# Side-chain recognition between a minibinder and a carrier domain

The target was a carrier domain-containing protein from Actinomycetes, and the binder was a helical protein of 75 residues.

Target sequence: MDATTANDLSSKVLATVITAVQRVYSGEVDENLDLIAAGFDSLSSMELTTILEQELGVDCTLADIFDTTSLVELADLLVQRINEAGNR

Starting binder: SRIERMVEYFVQLREEFREAVREFEENGSEEARRRVERISRGLEAFREDLLEIIREEGPDLGEELVEFYLEIIRQ

The predicted pose of the binder on its target:
């Protein structure tokens, strides 16, 4: 896996995360948004995990949503899982 | 149902919380501590939302099913 392909994946996953959050959140969304600090409710958080799993084909849990402090951090976590799934 | 699905998410989140606690007990790092705090807050908020939804929809479910869900949540 070359570095260009890895960077391309990171950009695509971040864009997917931002778009998914925009579907369930009425406020402004950028890559630095902290979902807990933004006040995400339980149903929106559940829906977000479902969208991300559907779009990306890897596990995404409520703990992932709550543990991360930015959408960049969430996207990086999901990129790591995509890479792990590809190695299996 | 919505309640059934939320209970499933709650159980999974509770197990993730317990895992976060075990990791903090093993390594004690600031990162591990922060993870426990954030997941704990999320778990508490989720539990409160779930209990409120059960109160609102519970009359339609029947007492036995409501008590079943409440028992799962108490664990």
């Amino acid at each position: 896996m070359d570095a260009t392909t890895a960077n391309d994946l990171s950009s695509k996953v971040l864009a997917t995360v931002i778009t998914a959050v925009q579907r369930v959140y009425s406020g402004e969304v950028d890559e630095n948004l902290d979902l807990i600090a933004a006040g995400f409710d339980s149903l929106s958080s559940m829906e977000l995990t479902t969208i991300l799993e559907q779009e990306l084909g890897v596990d995404c849990t409520l703990a992932d949503i709550f543990d991360t402090t930015s959408l960049v951090e969430l996207a990086d976590l999901l990129v790591q899982r995509i890479n792990e799934a590809g190695n299996r | 149902s919505r309640i059934e699905r939320m209970v499933e998410y709650f159980v999974q989140l509770r197990e993730e919380f317990r895992e976060a606690v075990r990791e903090f007990e093993e390594n004690g790092s600031e990162e591990a501590r922060r993870r426990v705090e954030r997941i704990s807050r999320g778990l508490e908020a989720f539990r409160e939302d779930l209990l409120e939804i059960i109160r609102e929809e519970g009359p339609d479910l029947g007492e036995e099913l409501v008590e079943f869900y409440l028992e799962i949540i108490r664990q």

The target's site combined a hydrophobic helical surface (Leu43, Met46, Leu62, Ala63 and Phe66) with acidic residues such as Asp34 and Asp67. The binder's first two helices lay against it.

Every structure and outcome here came from computation, and none from an assay. Each candidate carried swaps in the binder and was compared with the working design, the best up to that point.

## 1. Position 45

With p.Ala45Ile, the predicted association seemed to improve greatly, and this candidate became the working design. On helix 2, alanine had only grazed target Ser42, whereas isoleucine packed against target Asp41. Binder Arg38 and Phe46 also gained contact with target Phe66, suggesting that the larger side chain helped seat the helix.

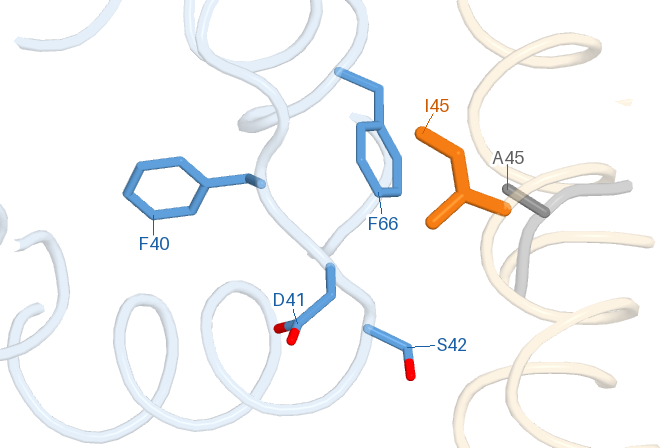
The p.Ala45Ile swap (old side chain gray, new orange) near target Asp41, Ser42 and Phe66 (blue). Throughout, dashed lines are the polar contacts of just the one model drawn; the text goes by what most predictions agree on, which may be fewer bonds.

## 2. Positions 12 and 70

The pair p.Gln12Arg and p.Leu70Arg was predicted to weaken binding greatly. Position 12 lost a glancing contact with target Thr61, and the packing just gained disappeared. Position 70, on helix 3, had no steady target contact either way, so any harm there was probably indirect, perhaps through the binder's fold.

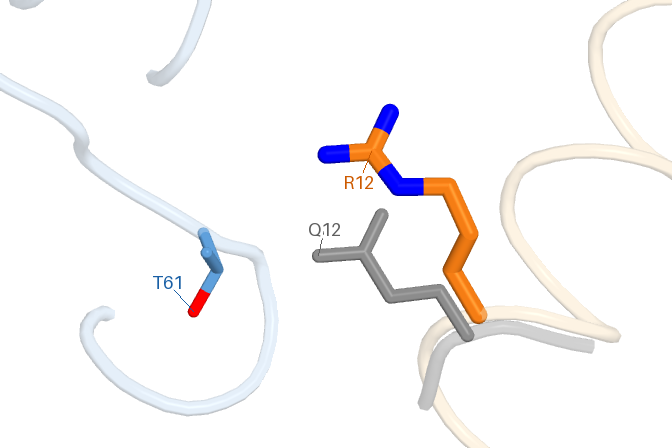
The p.Gln12Arg swap beside target Thr61.

## 3. Positions 13 and 42

For p.Leu13Tyr with p.Gly42Trp, predicted binding was far lower. Leu13 of helix 1 had rested on target Leu62, Ala63 and Phe66, and Gly42 of helix 2 had brushed that same Phe66. No reliable arrangement emerged, possibly because the two aromatic rings overcrowded the patch.

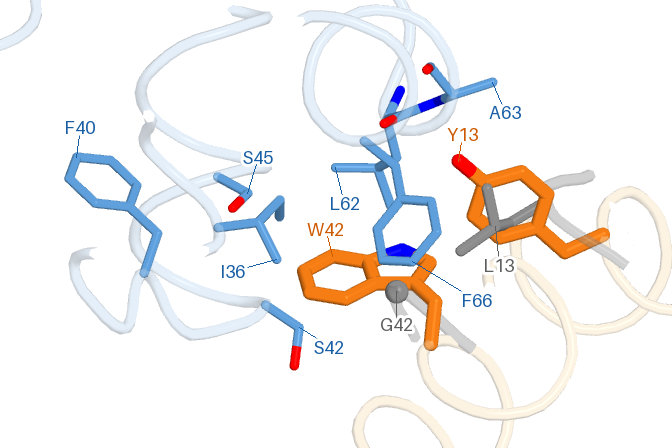
The p.Leu13Tyr and p.Gly42Trp swaps near target Leu62, Ala63 and Phe66.

## 4. Positions 13 and 35

The p.Leu13Tyr, p.Arg35Met variant was dropped, with far worse predicted binding. The binder shifted: its Tyr13 left target Ala63 and Phe66, touching Met46 and hydrogen-bonding to the Leu62 backbone. On helix 2, uncharged Met35 could not keep arginine's salt bridge to target Asp67. Either swap could have caused the displacement.

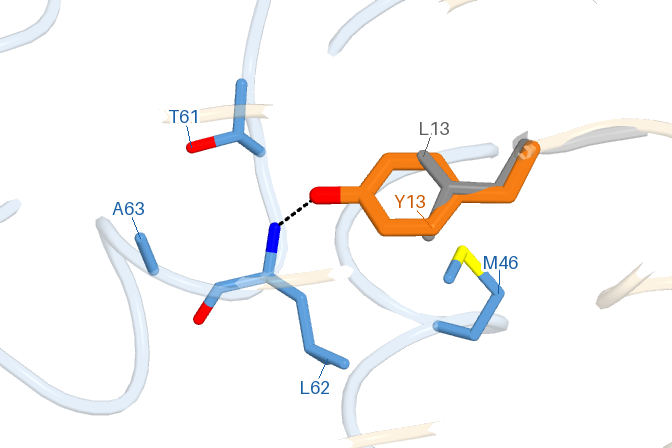
The p.Leu13Tyr swap near target Met46 and Leu62, with the old binder laid onto the new pose.

## 5. Positions 5, 12, 16 and 39

Due to p.Arg5Tyr, p.Gln12Arg, p.Glu16Asp and p.Ile39Leu together, the modelled interaction was reinforced, giving a new working design. Each kept its target partner: Met46 for position 5, Thr61 faintly for 12, and Ala63 for 16 and 39. A few contacts elsewhere lapsed, so the gain went unexplained. The tolerance of binder Arg12 here hinted that p.Leu70Arg had been the liability in candidate 2.

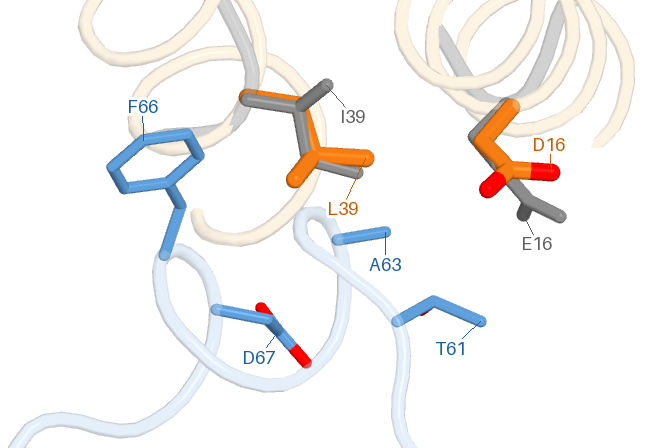
The p.Ile39Leu and p.Glu16Asp swaps around target Ala63.

## 6. Positions 38 and 46

With p.Arg38Glu and p.Phe46Leu, both on helix 2, the predicted association deteriorated sharply. Binder Arg38 had formed a salt bridge with target Asp34 and hydrogen bonds to the backbone of Phe66, Asp67 and Thr68. Binder Phe46 had covered target Ser42, Met46 and Leu62. The variant docked differently, plausibly because glutamate could supply neither the positive charge nor the hydrogen-bond donors, although the lost ring may also have mattered.

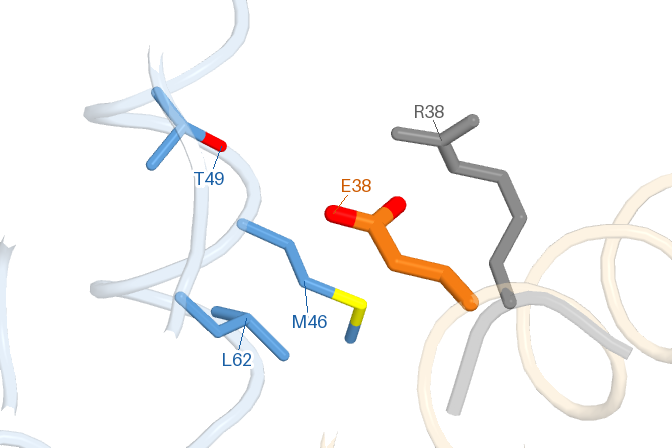
The p.Arg38Glu swap near target Met46, Thr49 and Leu62, with the old binder laid onto the new pose.

## 7. Position 13

The lone swap p.Leu13Ile was predicted to weaken binding severely. Leucine's contacts with target Leu62, Ala63 and Phe66 gave way to an uncertain placement of the binder. Isoleucine is equally large but branches nearer the backbone, so shape appeared to matter beyond hydrophobicity.

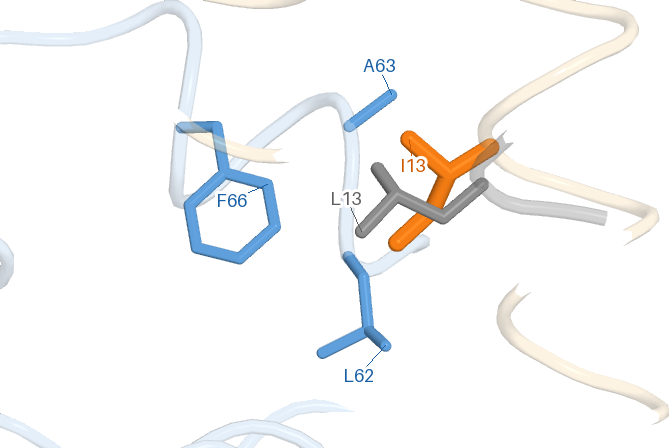
The p.Leu13Ile swap facing target Leu62, Ala63 and Phe66.

## 8. Positions 2 and 5

For p.Arg2Glu with p.Tyr5Asn, predicted binding was about steady, and the working design stayed. Binder Glu2 leaned more closely on target Leu43, while the smaller Asn5 nearly lost target Met46. The start of helix 1 seemed permissive.

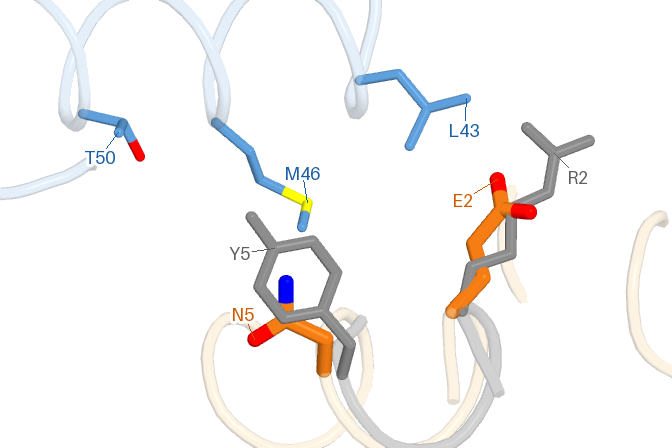
The p.Tyr5Asn and p.Arg2Glu swaps near target Leu43 and Met46.

## 9. Positions 9, 12, 16 and 39

The p.Tyr9Ala, p.Arg12Glu, p.Asp16Glu, p.Leu39Ile variant was set aside, with worse predicted binding. Tyr9 of helix 1 had spanned target Met46 and Leu62, but alanine reached only Met46. Binder Glu12 lost target Thr61, Glu16 kept Ala63, and Ile39 scarcely reached it. Thinner packing was a plausible cause, though no swap was isolated.

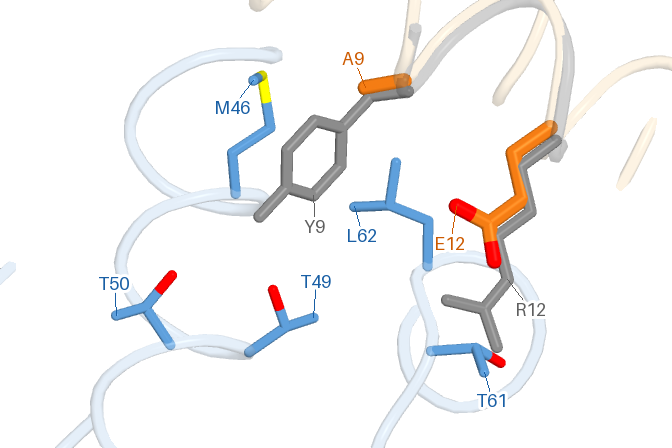
The p.Tyr9Ala and p.Arg12Glu swaps near target Met46, Thr61 and Leu62.

## 10. Position 6

Due to p.Met6Gly, the computed interaction was badly undermined. Methionine had packed from helix 1 against target Leu43 and Met46, and glycine held neither. The swap probably left a hydrophobic gap and may also have loosened the helix.

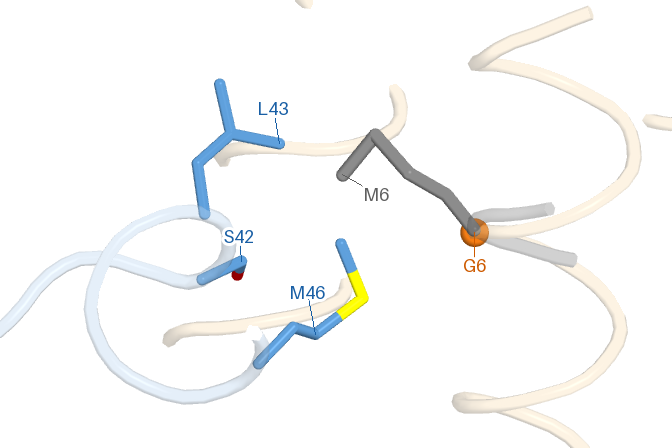
The p.Met6Gly swap opposite target Leu43 and Met46.

## 11. Positions 39 and 53

With p.Leu39Phe and p.Ile53Phe, the predicted association seemed to deteriorate greatly. On helix 2, Leu39 had met target Ala63 and Ile53 had skimmed target Leu43. The variant could not be placed with confidence, perhaps because one or both rings lacked room.

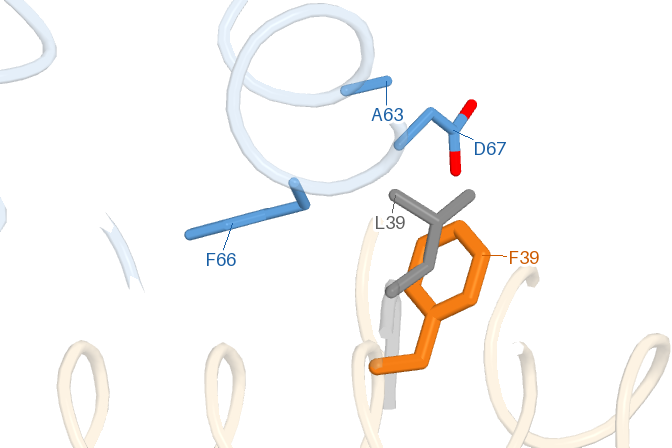
The p.Leu39Phe swap near target Ala63, Phe66 and Asp67.

## 12. Position 5

The swap p.Tyr5Asp was expected to leave binding essentially unchanged and was not kept. Like asparagine earlier, aspartate made only slight contact with target Met46, suggesting that tyrosine's packing there was dispensable.

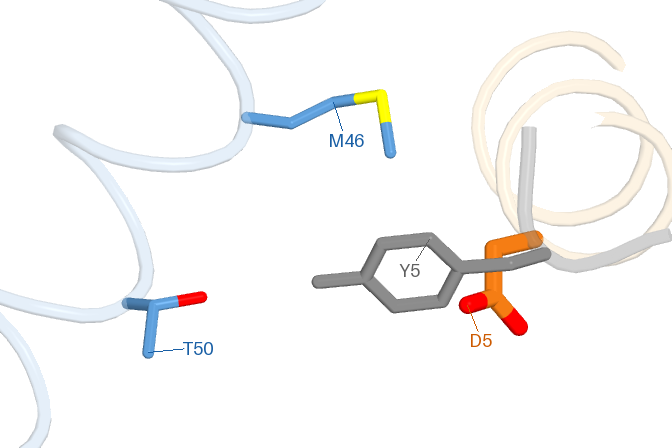
The p.Tyr5Asp swap near target Met46 and Thr50.

## 13. Positions 31 and 41

For p.Glu31Arg with p.Arg41Ile, both on helix 2, predicted binding was higher, and this candidate became the working design. Binder Glu31 had lacked a steady partner, whereas Arg31 formed salt bridges with target Asp67 and Glu73. Binder Arg34 also engaged target Asp67, and Ile41 preserved the packing on target Ile36. Better charge matching was a likely contributor, although the swaps were not separated.

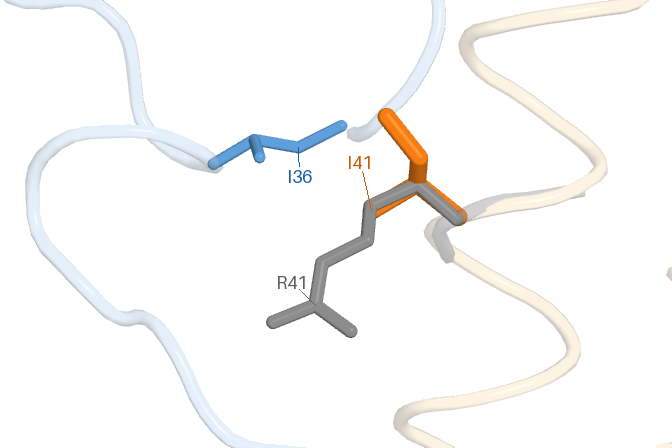
The p.Arg41Ile swap beside target Ile36.

## 14. Positions 13, 16, 34 and 35

The p.Leu13Tyr, p.Asp16Glu, p.Arg34Leu, p.Arg35Gln variant was discarded, with much worse predicted binding. Binder Tyr13 kept leucine's partners this time, and Glu16 added a hydrogen bond to target Thr61. However, binder position 34 lost its salt bridges to target Asp67 and Glu73, and position 35 lost its bridge to Asp67. The missing charges plausibly contributed.

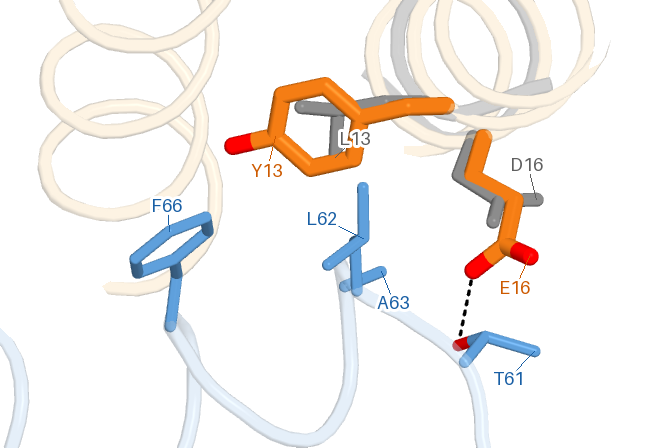
The p.Leu13Tyr and p.Asp16Glu swaps near target Thr61, Leu62, Ala63 and Phe66.

## 15. Position 16

Due to p.Asp16Tyr, the modelled interaction was undermined, and the swap was not retained. The helix 1 ring touched target Thr61 as well as Ala63, but binder Arg34 left target Thr69, and binder Asp49 approached the like-charged target Asp41. The added bulk may have nudged the binder out of its preferred fit.

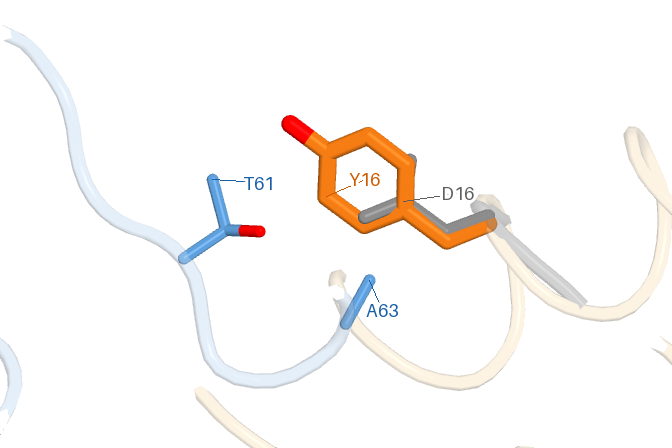
The p.Asp16Tyr swap beside target Thr61 and Ala63.

## 16. Positions 6, 13, 31 and 38

With p.Met6Ile, p.Leu13Met, p.Arg31Met and p.Arg38Asn, the predicted association deteriorated steeply, and no dependable pose was found. The swaps reshaped two hydrophobic anchors and removed arginines that had paired with target Asp34, Asp67 and Glu73. Their individual effects could not be distinguished.

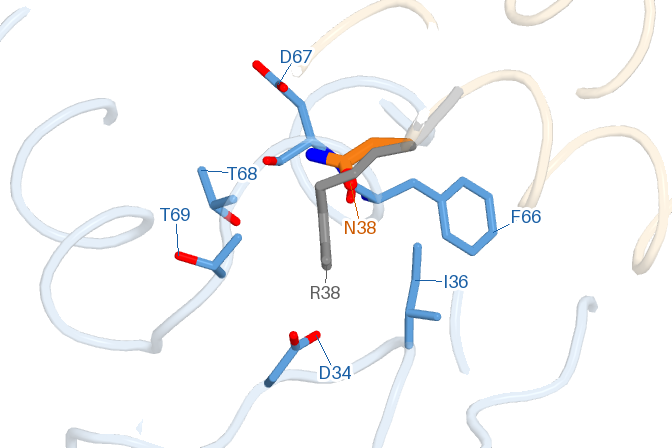
The p.Arg38Asn swap near target Asp34 and Asp67, with the variant laid onto the earlier design's pose.

## 17. Positions 5, 6, 39 and 41

Together, p.Tyr5Trp, p.Met6Ile, p.Leu39Tyr and p.Ile41Met were predicted to weaken binding greatly. Positions 5, 6 and 41 kept their partners. Binder Tyr39 traded target Ala63 for Phe66 and hydrogen-bonded to Asp67, while binder Arg31 and Arg34 lost their salt bridges to that aspartate. The ring may have disrupted the charged cluster.

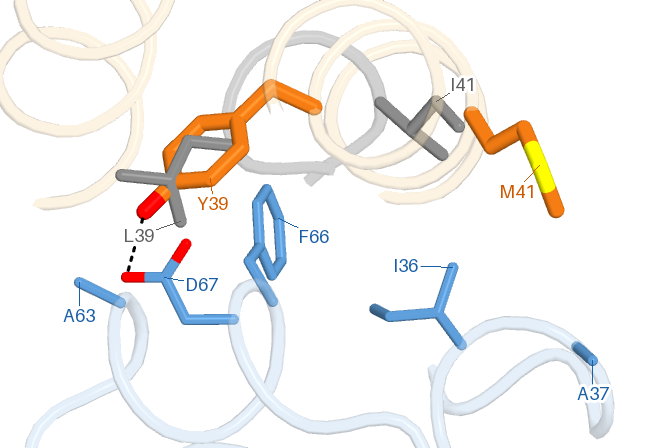
The p.Leu39Tyr and p.Ile41Met swaps near target Ile36, Phe66 and Asp67.

## 18. Positions 31 and 38

For p.Arg31Tyr with p.Arg38Gly, predicted binding was far lower. Both positions lost their salt bridges, and the binder shifted, with its Tyr31 hydrogen-bonding to target Asp59 and its Gly38 merely grazing target Thr61 and Ala63. Helix 1 also lost packing, suggesting that the arginines had helped orient the whole binder.

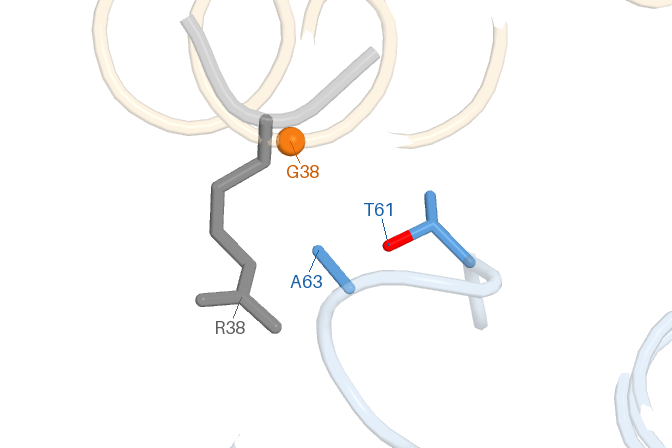
The p.Arg38Gly swap near target Thr61 and Ala63, with the old binder laid onto the new pose.

## The resulting design

Candidate 13 was the best overall, with a confidently modelled interface and far better predicted binding than the start. It carried p.Arg5Tyr, p.Gln12Arg, p.Glu16Asp, p.Glu31Arg, p.Ile39Leu, p.Arg41Ile and p.Ala45Ile.

Final binder: SRIEYMVEYFVRLREDFREAVREFEENGSERARRRVERLSIGLEIFREDLLEIIREEGPDLGEELVEFYLEIIRQ

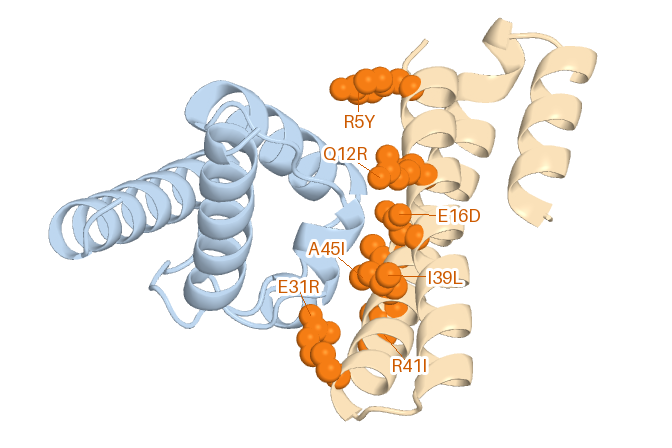
The final complex, with the target pale blue, the binder pale orange and side chains that differ from the start as orange spheres.

## What the target asked of a binder

The predictions favored closely fitted hydrophobic side chains. Binder Met6 on target Leu43 and Met46, and Leu13 on target Leu62, Ala63 and Phe66, each proved sensitive to a single swap. Binder Tyr9 and Phe46 covered target Met46 and Leu62, while Asp49 hydrogen-bonded to target Ser42. Isoleucine was favored over alanine at binder position 45, although its direct contact did not persist in the final model.

They also favored positive charge along helix 2, with binder Arg31, Arg34 and Arg35 facing target Asp67 and Glu73, and Arg38 linking target Asp34 to the nearby backbone. Every candidate that removed one of these arginines fared far worse, though always alongside other swaps.

Binder positions 2 and 5 tolerated variation. The changes to avoid, on these predictions, were glycine at 6, isoleucine at 13, tyrosine at 16 and, less certainly, aromatic rings at 13 or 39.